Student: The target is a DUF6894 domain-containing protein from Hyphomicrobiales: MPRFHFNVHDGYSKSDHEGTELPDWKAARTEAIRLAGMLILDEAERIAREPDWHMDVADERGLILFRLDLTIVEAPVTQGWR

The starting nanobody is: QLQLVESGGGLVQAGGSMRLSCAASGTGRFFSEGWHRQAPGKQRELVARIMGGGTYYDDSVKGRFTISRDNTKNTVYLQMNSLKVEDTAVYYCAARVLSRGDGIRLENYWGQGTQVTVSS

A model of the two together, with the target as the first chain:
């Protein structure tokens, strides 16, 4: 069963060294979306403050198979609001 | 701190059945839970994994083993049917847990293992 590494880029230098064995890249994509959902729930304030929040999913060779990006685009009228 | 405690192992005759339990104590957000096994002189291998309501099995146990979770007891089960001598191994419960702290990471937790011996 191939192994996939779920690397979250949230402003800290952390890597998924262990990885997770899953049957294929489609299963890995589904689980990456689920992990992103868990992080949205738990870490919403950090996500809101990180302009380049994303998750890379890599195989055993280190090849990035897909990337999930979460982007918040604020309208110009909100600049300077507190 | 998360702790995983296996139970249910022992001696069983070939063709028999056995259920392993893995109770988790402590707090954590599970990304994945599963069972691995290590036979004497062999590398530890994945047996079954449960993630977000989905299940994955090694080909050697498909149709014979079933992984399940009881959320109210925070416990993962491995139902093993039609056991074979080659299923003899130490079975380890494992979990990948979402860490809270500076930066998000998946932490690995392992139980101490439970012996399963299948006699002919």
């Amino acid at each position: 069963m191939p192994r996939f590494h779920f690397n979250v880029h949230d402003g800290y230098s952390k890597s998924d060294h262990e990885g997770t064995e899953l049957p294929d890249w489609k299963a890995a994509r589904t689980e990456a979306i689920r992990l992103a959902g868990m992080l949205i729930l738990d870490e919403a304030e950090r996500i809101a403050r990180e302009p380049d929040w994303h998750m890379d999913v890599a195989d055993e060779r280190g090849l990035i198979l897909f990337r999930l990006d979460l982007t918040i685009v604020e309208a110009p009228v909100t600049q300077g609001w507190r | 701190q998360l702790q995983l405690v296996e139970s249910g192992g022992g001696l069983v005759q070939a063709g028999g059945s056995m259920r392993l339990s893995c109770a988790a104590s402590g707090t954590g957000r599970f990304f994945s839970e599963g069972w691995h096994r290590q036979a004497p002189g062999k590398q530890r291998e994945l047996v079954a994994r449960i993630m977000g309501g989905g299940t994955y099995y090694d080909d050697s146990v498909k149709g014979r083993f079933t992984i399940s979770r009881d959320n109210t007891k925070n416990t993962v089960y491995l139902q093993m049917n039609s056991l074979k001598v080659e299923d003899t191994a130490v079975y380890y419960c494992a979990a990948r847990v979402l860490s809270r702290g500076d930066g998000i990471r998946l932490e690995n937790y392992w139980g101490q293992g439970t012996q399963v011996t299948v006699s002919s």

Tutor: Every structure and outcome we discuss is a prediction, and none comes from a measurement.

Student: With each chain numbered sequentially, the first trial changes the binder's arginine 96 to tyrosine in CDR3. What happens?

Tutor: It ranks worse, so the starting sequence remains the working design. Arg96 forms a salt bridge with the target's Asp16 and hydrogen bonds with its Thr20 and Gly19 backbone. The tyrosine variant cannot be placed reliably, so blaming the loss of that polar network is an inference.

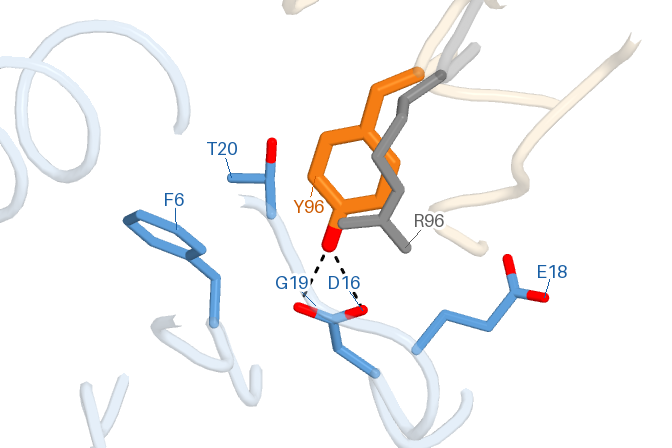
Arginine 96 to tyrosine, with the old side chain gray, the new one orange and target residues, including Asp16, Gly19 and Thr20, blue. Here and below, any dashes link polar atoms that lie close in one sampled model; the discussion ignores those that don't recur across predictions.

Student: What about methionine 51 to lysine with glycine 52 to tyrosine, both in CDR2?

Tutor: The pair ranks about the same and is not kept. Met51 rests against the target's Thr20 and Glu31. Lysine makes a salt bridge with Glu31, but leaves Thr20 and sits near the target's positive Arg34, to which the Tyr52 backbone hydrogen bonds. Gains and costs may cancel.

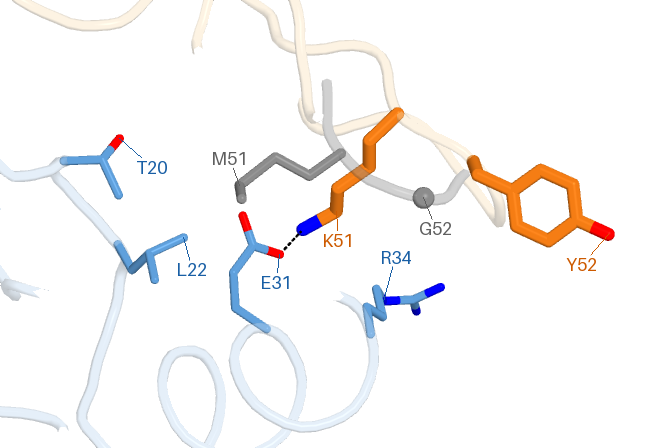
Methionine 51 to lysine and glycine 52 to tyrosine, near target Thr20, Glu31 and Arg34.

Student: How does arginine 100 to tyrosine fare in CDR3?

Tutor: Predicted binding is stronger, and this becomes the working design. The arginine only grazes the target's Asp42, whereas tyrosine lies against its Leu39, Asp42 and Glu43 and hydrogen bonds to Asp42. Even beside acidic residues, a well-seated ring with a hydroxyl apparently offers more than a loosely placed positive charge.

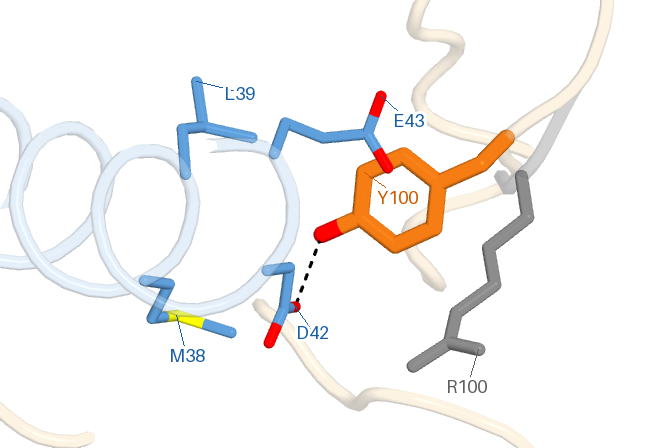
Arginine 100 to tyrosine, beside target Leu39, Asp42 and Glu43.

Student: And leucine 98 to isoleucine, in the same loop?

Tutor: It scores above the working design and is carried forward. Both side chains touch the target's Leu35, Met38 and Leu39, so those contacts don't explain the gain. Branching nearer the backbone may adjust the loop, since the binder's Asp102 now reaches target Tyr12 and Lys14, and its Ile104 reaches target Val8.

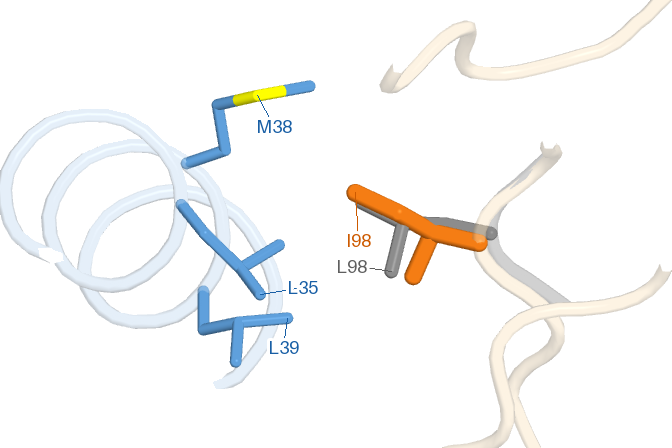
Leucine 98 to isoleucine, with target Leu35, Met38 and Leu39.

Student: What comes of arginine 29 to serine in CDR1, plus glycine 101 to methionine in CDR3?

Tutor: The predicted effect is negative, and both are dropped. Serine hydrogen bonds to the target's Asp42 but gives up arginine's salt bridge there and its packing against target Met38. Methionine loses the backbone hydrogen bond from Gly101 to target Arg46 and finds no lasting partner. Either edit could be responsible.

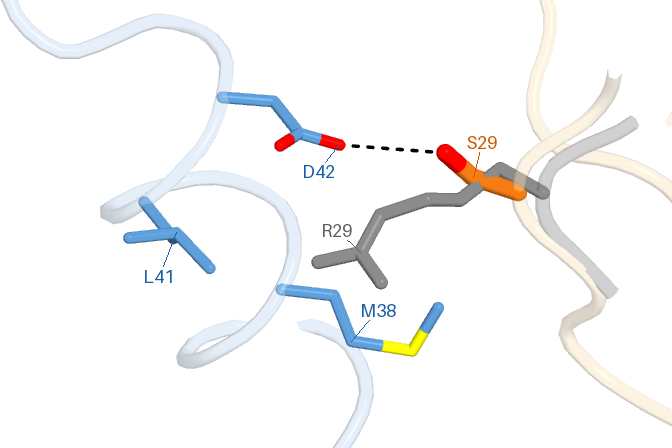
Arginine 29 to serine, near target Met38, Leu41 and Asp42.

Student: Suppose we take tyrosine 56 to arginine in CDR2 and glycine 103 to glutamate in CDR3?

Tutor: That ranks far worse, so neither stays. Tyr56 lies against the target's Leu22, Pro23 and Ala27 and hydrogen bonds to its Glu31. Arginine trades all this for a contact with target Met1, while Glu103, like the glycine, only brushes the target. Losing the ring's seat is a plausible cause, though the trial doesn't isolate it.

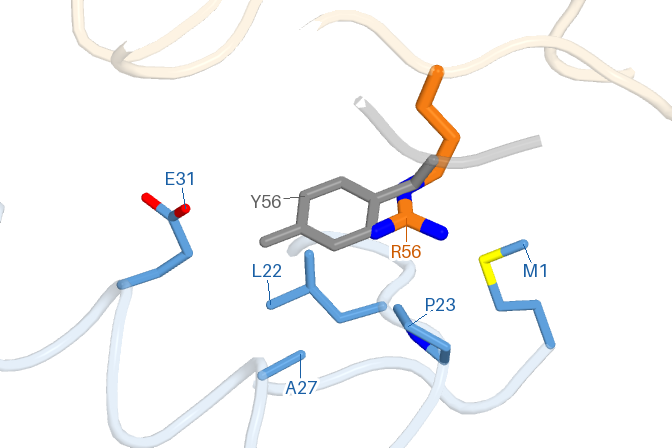
Tyrosine 56 to arginine, with target Met1, Leu22, Pro23, Ala27 and Glu31.

Student: What does serine 32 to tyrosine do in CDR1?

Tutor: It is inferior by the score and is discarded. Serine has no stable contact, and tyrosine both touches and hydrogen bonds to the target's Thr20. However, the binder's Phe31, Leu46 and Arg49 lose their packing against target Phe6, Glu21 and Thr20, respectively. The added bulk seems to displace more useful contacts.

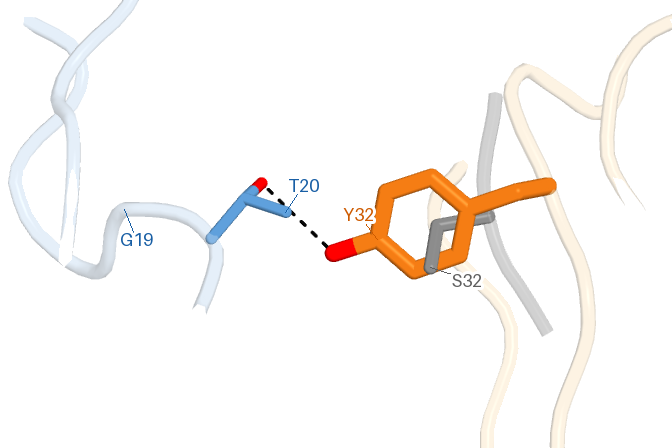
Serine 32 to tyrosine, beside target Gly19 and Thr20.

Student: Back in CDR3, how about arginine 96 to lysine?

Tutor: Predicted binding is essentially unchanged, and arginine stays. Lysine still hydrogen bonds to the target's Gly19 backbone and touches its Thr20, but lacks the salt bridge to Asp16. That bridge therefore looks dispensable, and tyrosine's problem here may be its shape or missing charge.

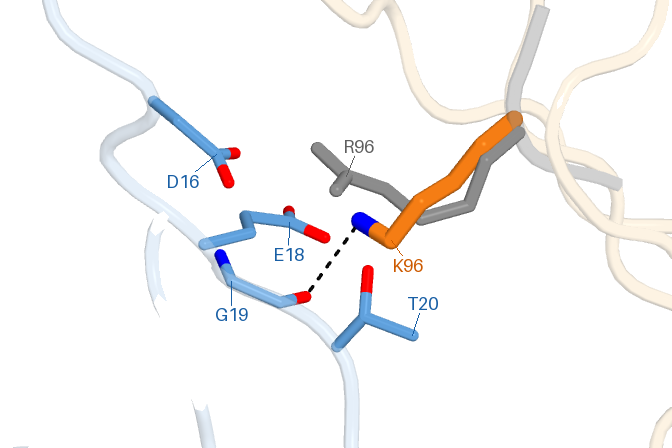
Arginine 96 to lysine, near target Asp16, Gly19 and Thr20.

Student: Further along that loop, what follows from leucine 106 to glutamate?

Tutor: Predicted binding is far weaker, so leucine remains. Leu106 touches the target's Leu35, and the glutamate variant yields no trustworthy arrangement to inspect. A likely reason is the cost of burying a charge beside a hydrophobic residue.

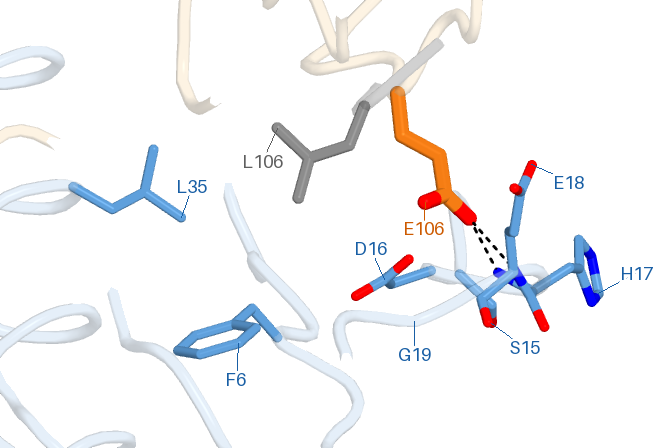
Leucine 106 to glutamate, with target Phe6, Asp16 and Leu35.

Student: And glycine 54 to serine in CDR2, together with serine 99 to isoleucine in CDR3?

Tutor: The predicted effect is positive, and both join the working design. Gly54 hardly meets the target's Glu31, while serine hydrogen bonds to its Arg34. Position 99 has no persistent target contact either way. The new bond may help, but so might an effect of isoleucine on loop shape, so neither gets sole credit.

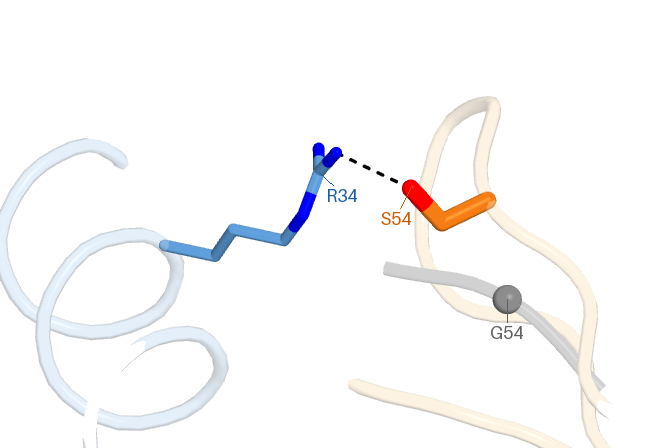
Glycine 54 to serine, beside target Arg34.

Student: How do aspartate 102 to tyrosine and leucine 106 to valine do together in CDR3?

Tutor: They score below the working design and are left out. Tyr102 still touches the target's Tyr12 but loses the backbone hydrogen bond to its Lys14. The shorter Val106 keeps target Leu35 but no longer reaches target Asp16. Either loss could matter.

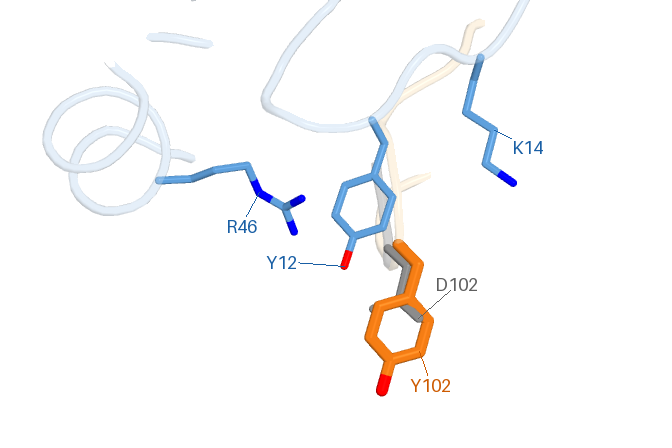
Aspartate 102 to tyrosine, near target Tyr12, Lys14 and Arg46.

Student: What about isoleucine 104 to valine, also in CDR3?

Tutor: It is superior by the score and is adopted. Valine preserves the packing against the target's Val8 and Leu39 and the backbone hydrogen bond to its Asp10. The binder's Ile98 even loses touch with Leu39, so the contacts don't account for the improvement. Perhaps the smaller side chain fits with less strain.

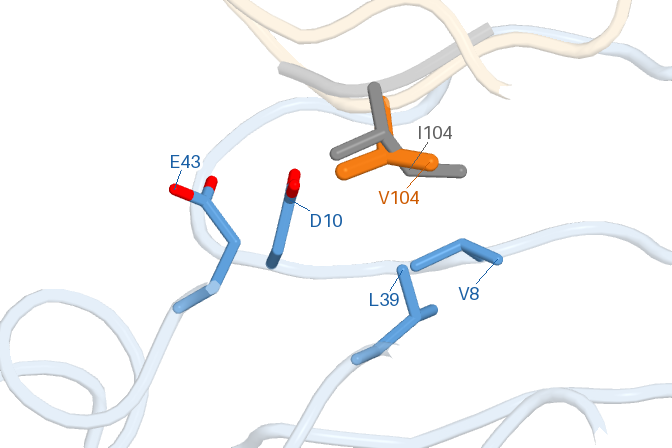
Isoleucine 104 to valine, with target Val8, Asp10 and Leu39.

Student: In CDR2, what is the result of arginine 49 to asparagine?

Tutor: It scores about level with the working design, which keeps arginine. Arg49 leans on the target's Thr20 and hydrogen bonds to its Glu21 backbone, while asparagine scarcely reaches either. Those contacts seem to add little overall.

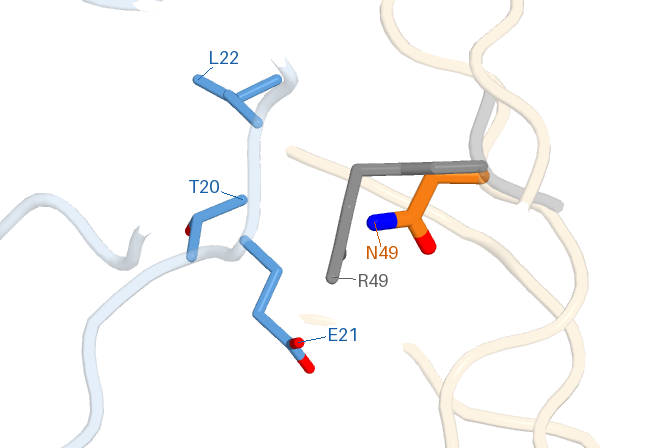
Arginine 49 to asparagine, beside target Thr20, Glu21 and Leu22.

Student: And arginine 105 to serine in CDR3?

Tutor: The predicted effect is neutral, and the edit is not retained. Arg105 lies against the target's Lys14, bringing like charges together. Serine all but abandons that contact, so relief from repulsion may be offset by lost packing.

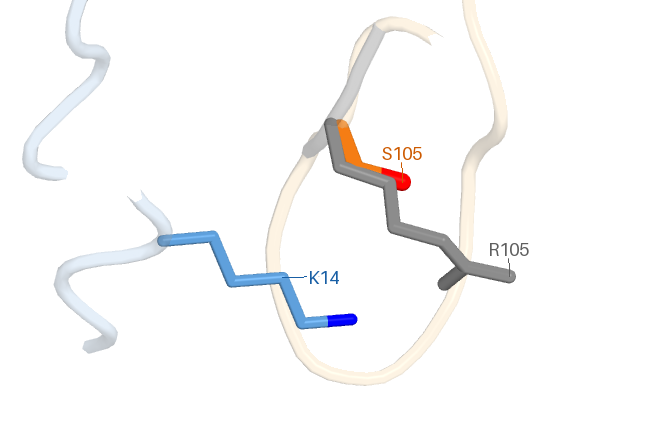
Arginine 105 to serine, near target Lys14.

Student: What happens with glycine 101 to tyrosine in that loop?

Tutor: It ranks worse, so glycine stays. The backbone hydrogen bond to the target's Arg46 disappears, the ring finds no steady partner, and the binder's Asp102 comes off target Tyr12. The methionine variant shows these losses too, suggesting that the loop needs a backbone shape that glycine adopts more easily.

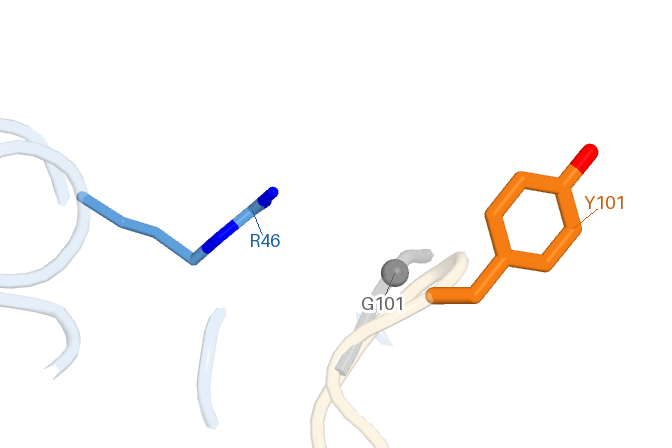
Glycine 101 to tyrosine, beside target Arg46.

Student: How about tyrosine 56 to phenylalanine in CDR2 with leucine 106 to histidine in CDR3?

Tutor: The pair scores far below the working design and is rejected. Lacking the hydroxyl, Phe56 loses the hydrogen bond to the target's Glu31, and it leaves target Leu22 and Ala27 to touch only Met1 and Pro23. Leu106 by now just skims target Phe6 and Asp16, whereas histidine presses against both and Leu35, and hydrogen bonds to the Phe6 backbone. The missing hydroxyl, crowding by a polar ring, or both could explain the drop.

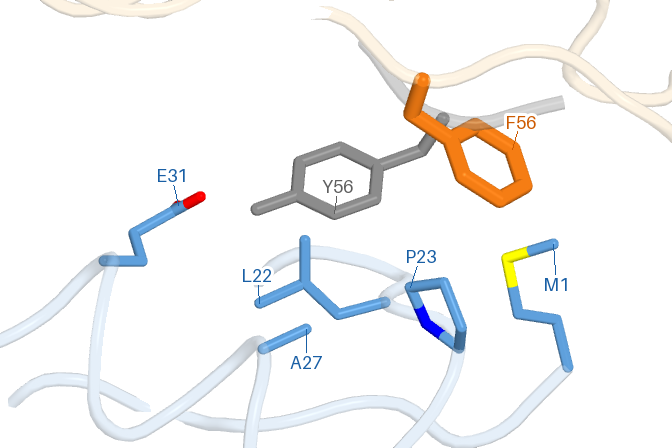
Tyrosine 56 to phenylalanine, with target Met1, Leu22, Pro23, Ala27 and Glu31.

Student: What does glycine 103 to serine do in CDR3?

Tutor: Predicted binding is weaker, and glycine is kept. Where glycine makes only glancing contact, serine hydrogen bonds to the target's Asp10 and touches its Tyr12. But the binder's neighboring Asp102 loses its hold on target Tyr12 and Lys14, so the side chain probably rearranges the loop at a net cost.

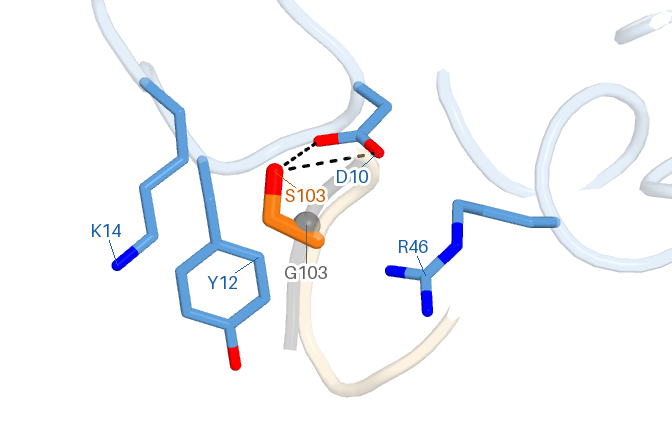
Glycine 103 to serine, near target Asp10, Tyr12, Lys14 and Arg46.

Student: Which design is best overall?

Tutor: The one carrying arginine 100 to tyrosine, leucine 98 to isoleucine, glycine 54 to serine, serine 99 to isoleucine and isoleucine 104 to valine. It ranks far better than the start, and its interface is predicted with confidence.

Its sequence is: QLQLVESGGGLVQAGGSMRLSCAASGTGRFFSEGWHRQAPGKQRELVARIMGGSTYYDDSVKGRFTISRDNTKNTVYLQMNSLKVEDTAVYYCAARVIIYGDGVRLENYWGQGTQVTVSS

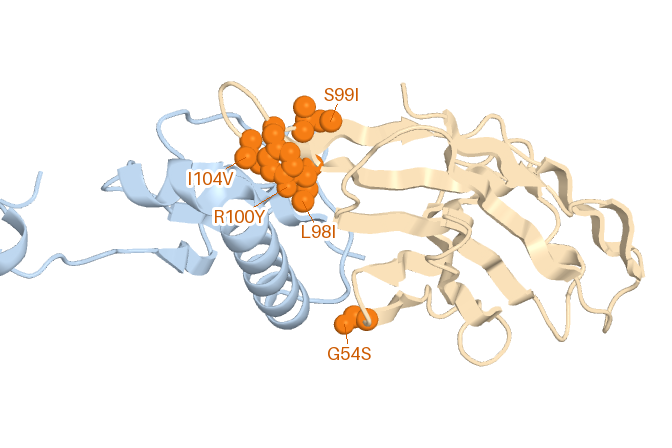
The whole final complex, with the target pale blue, the binder pale orange and side chains that differ from the start as orange spheres.

Student: So what does this target want from a binder?

Tutor: The predictions favor a CDR3 that fits the target's hydrophobic helix face and nearby strand. That means compact, branched side chains, with Ile98 against target Leu35 and Met38 and Val104 against target Val8 and Leu39. It also means a ring that can hydrogen bond, Tyr100, where target Leu39 meets Asp42.

Elsewhere, they favor keeping the binder's Tyr56 by target Glu31 and its Arg29 by target Asp42, though the evidence for each comes from paired edits. Binder position 96 suits a long, positive side chain, and 106 suits leucine. The binder's Phe31 lies against target Phe6 and Leu35, but no trial tests it, while its Arg49 and Arg105 appear replaceable.

The predictions argue against tyrosine at binder positions 32 and 96, a negative charge at 106, and replacing the glycines at 101 and 103. They also favor judging a new contact by what it displaces, since several edits gain one locally while the design as a whole ranks worse.